Student: The target is an ASCH domain-containing protein from Alphaproteobacteria, with this sequence: MSDLLQLADRVERGVIKALSIKQPYPHHIFHDGKDVENRSWGTRGRGWFIIHAGVSKSELDMQDPKEAAIPRGGVVGMARIVDCVTEMDSRWFFGPYGFVLHDAFPLPLIPCRGQLGFFCLDADTQRAVAQQIRERANG

The starting nanobody, numbered sequentially along its chain, is: EVQLVESGGGLVQAGGSLRLSCAASGSISNVNSVGWYRQAPGKQRVVVASILRRGRIKYSNSVKGRFTISRDNAKNTVYLQMNSLKPEDTAVYYCWLAIGRRNPYWGQGTQVTVSS

Backbone model:
Amino acid sequence: MSDLLQLADRVERGVIKALSIKQPYPHHIFHDGKDVENRSWGTRGRGWFIIHAGVSKSELDMQDPKEAAIPRGGVVGMARIVDCVTEMDSRWFFGPYGFVLHDAFPLPLIPCRGQLGFFCLDADTQRAVAQQIRERANG
Amino acid sequence: EVQLVESGGGLVQAGGSLRLSCAASGSISNVNSVGWYRQAPGKQRVVVASILRRGRIKYSNSVKGRFTISRDNAKNTVYLQMNSLKPEDTAVYYCWLAIGRRNPYWGQGTQVTVSS
Repeated sequence: MSDLLQLADRVERGVIKALSIKQPYPHHIFHDGKDVENRSWGTRGRGWFIIHAGVSKSELDMQDPKEAAIPRGGVVGMARIVDCVTEMDSRWFFGPYGFVLHDAFPLPLIPCRGQLGFFCLDADTQRAVAQQIRERANG
Repeated sequence: EVQLVESGGGLVQAGGSLRLSCAASGSISNVNSVGWYRQAPGKQRVVVASILRRGRIKYSNSVKGRFTISRDNAKNTVYLQMNSLKPEDTAVYYCWLAIGRRNPYWGQGTQVTVSS
């Protein structure tokens, strides 16, 4: 069975949590080799999570026309936390904690509201995300 | 154990400057990295600036060119010079420092309010 199909089943069952990340950082994760998510808090959580792109604006980020077109206000992809570190040799690490990311991939935007910390999507959103993962696996 | 006390916050008009200080109460001879985060009302804490291992200095895009982080090891103090302040910089500013693999120490924060 494809690893993506198993992941889709887990998403649909609601066992995969989401994390809100402000654009353009999800874009950098998917396209620019960003391998770490910086947080003021640590986690023992490992494995897959759903990347939610928040609606928050930065006045500097929104002055770039390319960044204004980047999807936000919903689910934008997946990544896998493989470690939580307090130091890392990466141009993307700021600290004090870094969630080390592997296997990130984008999904088409699925609109939904975000929350602070790791959170559960509602059932309709879980089904929509799972369907997009299955389409990726088959396509 | 290290305790951190931030100072230098306050109310300032847009375009103005403030200098934040973060004084450590104990020895920080083994401090690997230091930084500043900020938290606007109703939002999560976000990175502002860091001095990392080997002295690498990093700034978030929103403050690059306007803010300068520095440290004075003899005084056990970290600074954040904030120039060209904007209303969007309004937040509680928290300093942190990390020693080895341990959880970072955090200050209680200092309020910065930038009026238009």

Tutor: Every structure and outcome here is a computer prediction, with no laboratory measurement behind it.

Student: In the binder's CDR2, R53 rests against target E87 and forms a salt bridge with it. Is the R53Y variant predicted to bind better, worse or the same?

Tutor: Worse. The model finds no reliable binding pose. Tyrosine has no positive charge to pair with the glutamate, which may account for the loss.

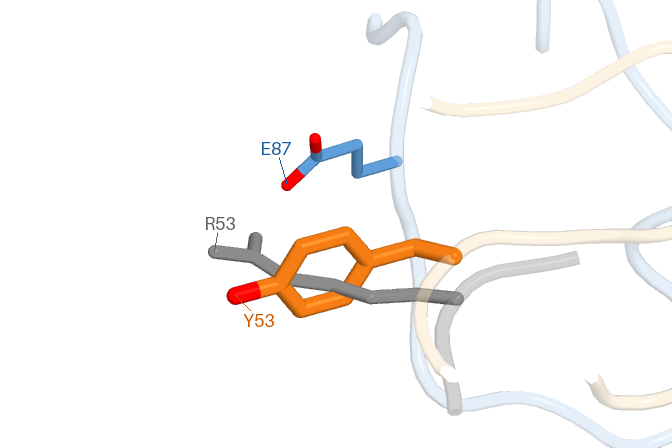
Binder substitution R53Y beside target E87, with the old side chain in gray, the new one in orange and the target in blue. Throughout, dashed lines are the polar contacts of just the one model drawn; some don't hold up in repeat predictions, and the text doesn't count them.

Student: Binder K58, in CDR2, lies against target F94 and hydrogen-bonds to the backbone of target R91. Binder R101, in CDR3, grazes target T86. What is the predicted impact of K58N with R101L?

Tutor: Predicted binding strength falls sharply, and the placement is uncertain. Asparagine may be too short to cover F94, but either substitution could be responsible.

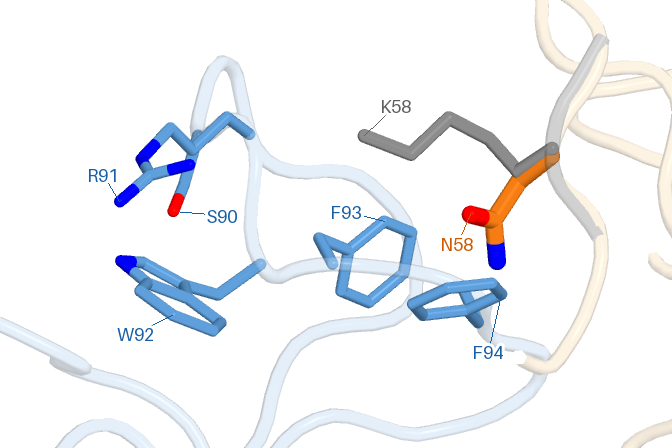
K58N near target R91, F93 and F94, with the variant laid onto the earlier pose.

Student: Binder R56, in CDR2, skims target M88, D89 and S90, while binder P104, in CDR3, sits against target P96 and Y97. Is the interaction likely to be reinforced by R56A with P104L?

Tutor: No, it is predicted to stay about as it is, so the starting design remains the incumbent. A56 has no lasting contact, and L104 keeps both of proline's partners. The pose shifts: binder Y37 loses target R39 and G95, while binder N32 gains target T86 and E87, and binder A98 reaches T86. These gains and losses may cancel.

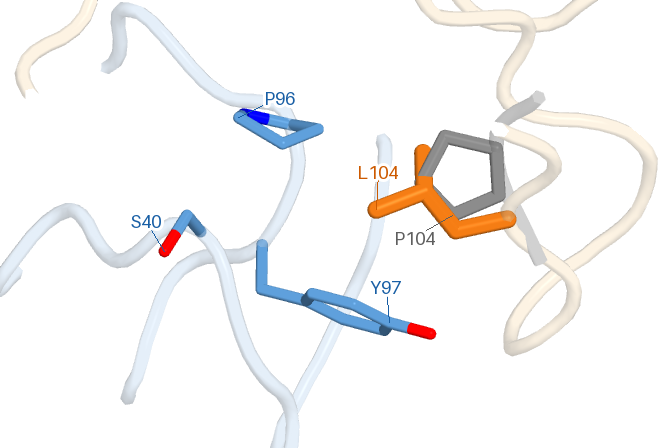
P104L beside target S40, P96 and Y97.

Student: R53K alters the binder's salt-bridge partner for target E87, and R101S the residue brushing target T86. With both, does it bind more or less avidly?

Tutor: Less avidly, the prediction suggests, with no dependable pose. Lysine keeps the charge but lacks arginine's reach and its broad hydrogen-bonding tip. That could matter, though R101S might equally be the cause.

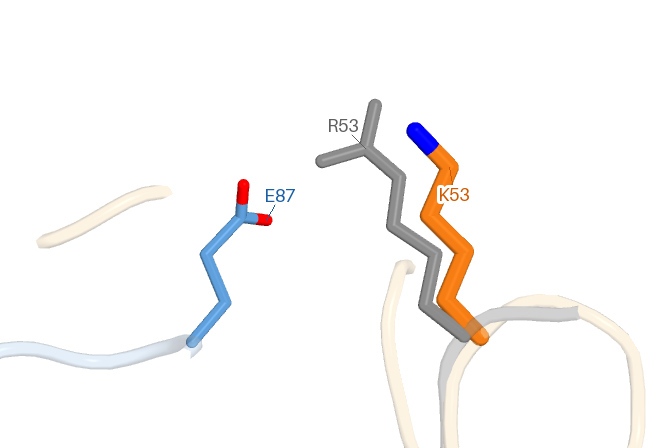
R53K near target E87, with the variant laid onto the earlier pose.

Student: How does R101L alone, at that light contact with target T86, compare with the incumbent?

Tutor: It is predicted to be worse, again without a settled pose. So small a contact hardly explains it. The drop is milder than with K58N included, suggesting that asparagine adds a cost of its own.

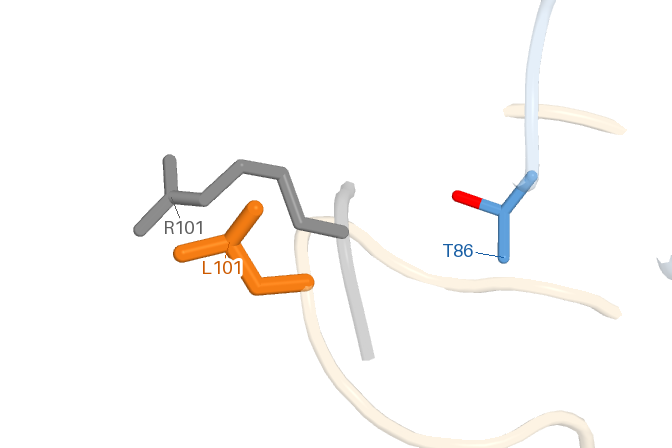
R101L near target T86, with the variant laid onto the earlier pose.

Student: Binder N103, in CDR3, hydrogen-bonds to target Y97. What does N103T do to binding strength?

Tutor: Predicted binding strength increases greatly, and this variant becomes the incumbent. T103 only brushes Y97, while binder N32, in CDR1, gains a hydrogen bond to target E87. The original bond is evidently dispensable. Threonine's branched side chain may steady the loop, though the contacts alone don't explain so large a gain.

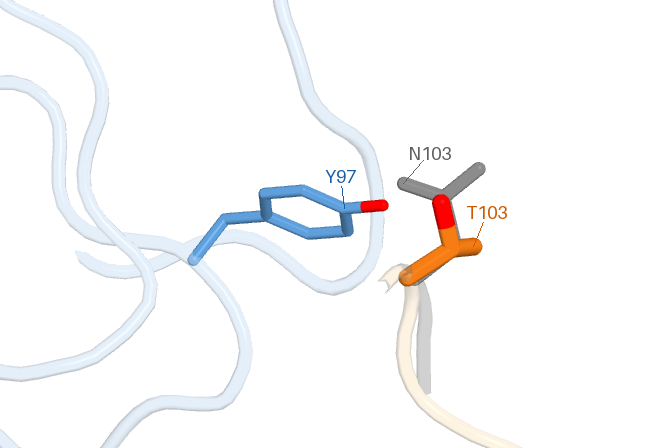
N103T beside target Y97.

Student: Binder K58 touches target F94 and the R91 backbone, and binder R102, in CDR3, just reaches target T86. Is K58Y with R102D likely to reinforce the interaction?

Tutor: No, it is predicted to undermine it severely. With no trustworthy pose, there are no new contacts to read. One substitution adds a ring and the other reverses a charge, and this pair cannot separate their effects.

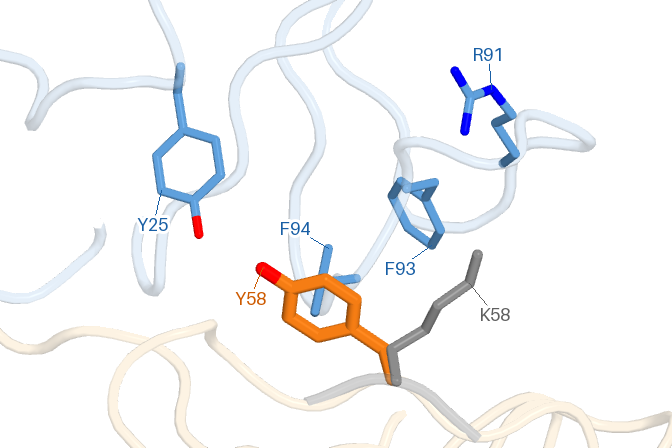
K58Y near target Y25, R91, F93 and F94, with the variant laid onto the earlier pose.

Student: Binder I57, in CDR2, makes no steady contact with the target. After I57T, is binding more or less avid?

Tutor: More avid, according to the model, so I57T joins N103T in the incumbent. T57 also stays clear of the target. Binder N32 moves its hydrogen bond from target E87 to T86 and now rests against E87, while binder L52 loses target F94. The benefit is presumably indirect, perhaps a small resettling of the loops.

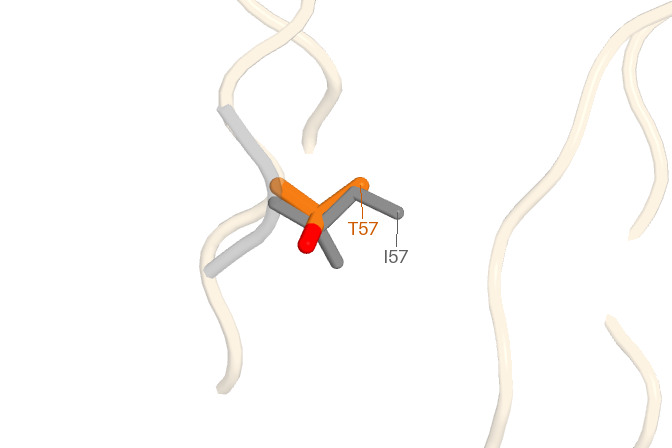
I57T, with no target residue close enough to be drawn.

Student: Is R102D alone, where the binder's arginine grazes target T86, better, worse or the same?

Tutor: Far worse in the prediction, with no reliable pose. It could therefore account for the earlier drop without any help from K58Y. Aspartate might be repelled by the target's nearby acidic residues, such as E87, or might disturb CDR3, but the contacts don't settle this.

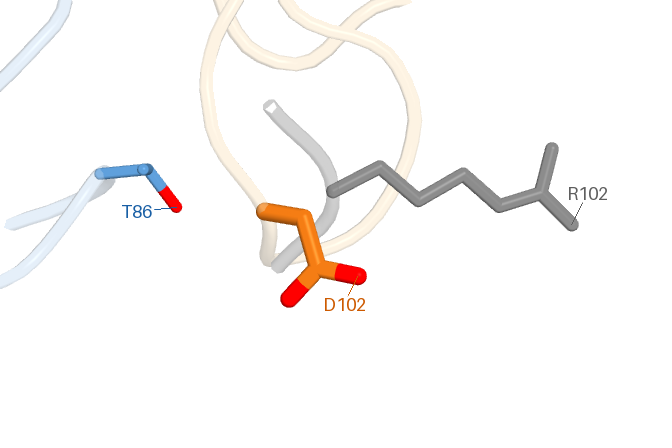
R102D near target T86, with the variant laid onto the earlier pose.

Student: Binder V34, in CDR1, has no lasting contact with the target. What is the impact of V34M?

Tutor: Expected binding strength decreases steeply. M34 makes no steady contact either, yet binder R53 loses its salt bridge to target E87, and binder Y37 and Q44 both lose target R39. This position usually faces a nanobody's core, so the longer methionine may displace the binding surface from within.

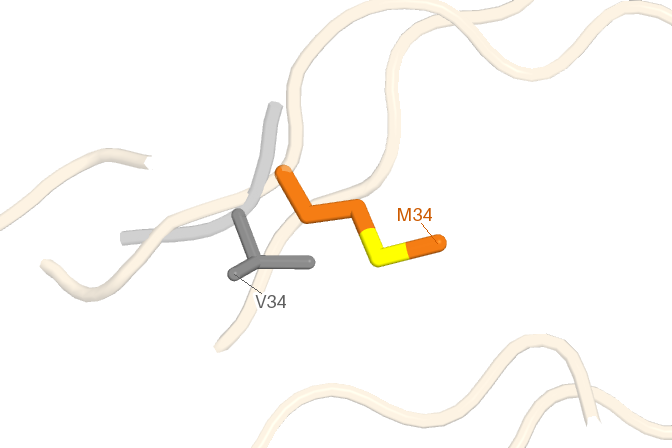
V34M, with no target residue close enough to be drawn.

Student: Binder N32 hydrogen-bonds to target T86 and lies against E87. Is N32Y likely to reinforce the interaction?

Tutor: No, the model expects it to be badly undermined. Y32 loses the bond and only skims E87, and binder L52 regaining target F94 doesn't compensate. The site seems to suit a compact polar group, whereas tyrosine's hydroxyl sits at the far end of a bulky ring.

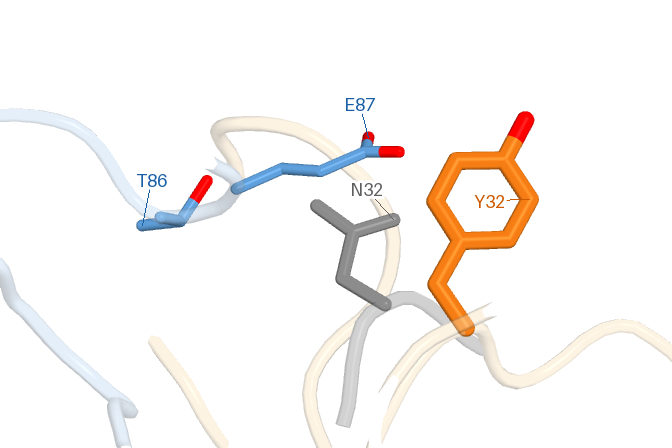
N32Y beside target T86 and E87.

Student: Binder R53 pairs with target E87, and binder P104 rests on target P96 and Y97. After R53I with P104Q, does it bind more or less avidly?

Tutor: Much less avidly, by prediction, and no clear pose emerges. Isoleucine cannot form the salt bridge, and glutamine brings a polar group to a largely nonpolar patch. Either or both could be costly.

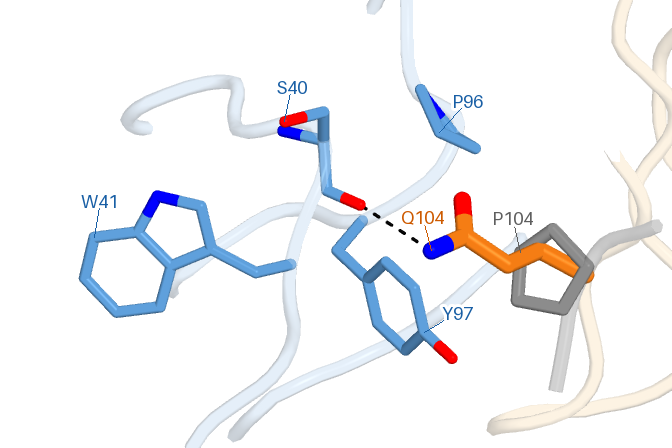
P104Q near target S40, W41, P96 and Y97.

Student: With T57 and T103 now in place, binder R53 still bridges to target E87. Is R53Y better, worse or the same here?

Tutor: Far worse, the model predicts. This time there is a pose to inspect: Y53 lies against E87 without a salt bridge, and binder N32 loses both target T86 and E87. Touching the glutamate is apparently not enough, and the charge pair may also hold the neighboring contacts in position.

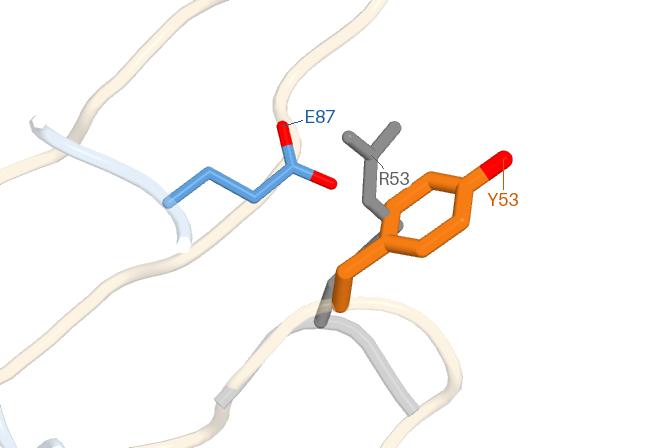
R53Y beside target E87.

Student: Binder L52, in CDR2, sits against target F93, and binder R101 brushes target T86. How does L52E with R101L affect binding strength?

Tutor: Predicted binding strength drops heavily, leaving the pose unresolved. A carboxylate is probably a poor partner for the phenylalanine's nonpolar ring. But R101L was already unfavorable alone, so L52E's share is unknown.

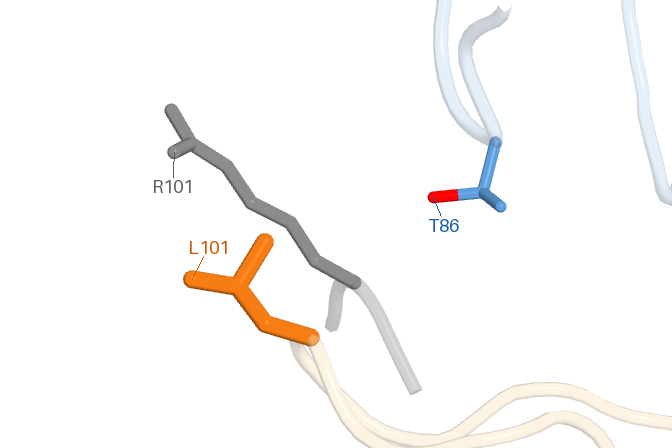
R101L near target T86, with the variant laid onto the earlier pose.

Student: Binder K58 contacts target F94 and the R91 backbone, and binder P104 contacts target P96 and Y97. Is K58Y with P104V likely to reinforce the interaction?

Tutor: Yes, it is predicted to be reinforced, and both substitutions enter the incumbent. Y58 gives up the backbone bond but stays against F94, and V104 keeps P96 and Y97. Binder L52 regains F94, while binder R56 now bonds to the target's S90 backbone and rests on R91. Binder Y37 and Q44 lose target R39, and binder N61 loses a backbone bond to target E59. Better nonpolar packing may outweigh those losses, though neither substitution can be credited alone.

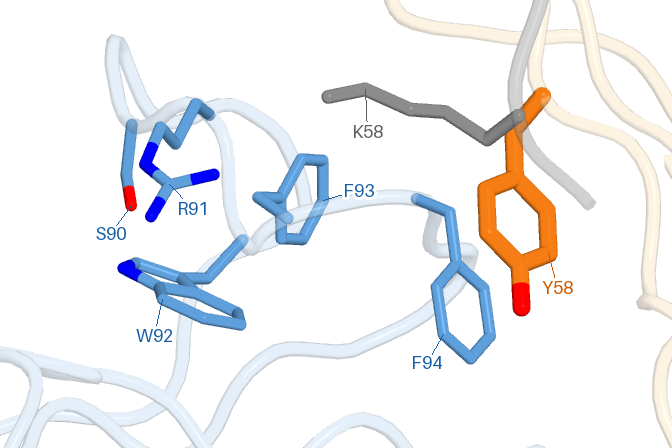
K58Y beside target S90, R91, W92, F93 and F94.

Student: Which design is best overall?

Tutor: That last variant, carrying I57T, K58Y, N103T and P104V. It has a confidently modelled interface and is predicted to bind far better than the start. Its sequence is: EVQLVESGGGLVQAGGSLRLSCAASGSISNVNSVGWYRQAPGKQRVVVASILRRGRTYYSNSVKGRFTISRDNAKNTVYLQMNSLKPEDTAVYYCWLAIGRRTVYWGQGTQVTVSS

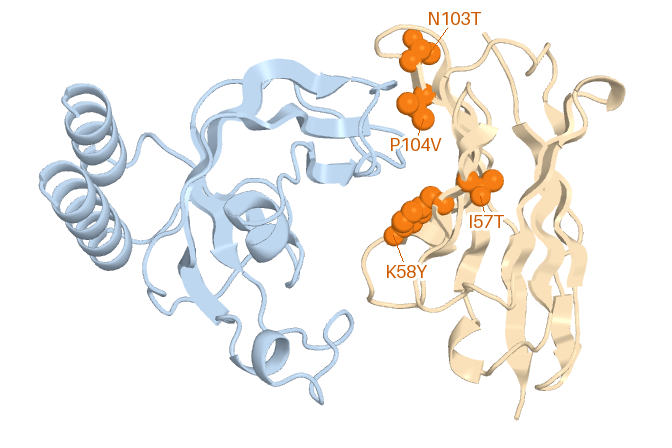
The final complex, with the target in pale blue, the binder in pale orange and the side chains that differ from the start as orange spheres.

Student: So what does this target want from a binder?

Tutor: The predictions favor nonpolar and aromatic cover for the target's stretch from F93 to Y97. Binder V47, L52 and Y58 meet F94, binder Y37, W96, V104 and W106 gather around P96, and binder Y37, S50 and R56 hydrogen-bond to the target's backbone. The framework residues among these were never varied, so their importance is inferred from contacts alone.

At target T86 and E87, the predictions favor arginine at binder position 53 for the salt bridge and a small polar asparagine at 32. They also prefer threonine at 57 and 103, although neither makes much direct contact.

They disfavor tyrosine at 32 or 53, methionine at 34, leucine at 101 and aspartate at 102. The binder's arginines at 101 and 102 seem worth keeping, even though R102 ends up near the like-charged target R46.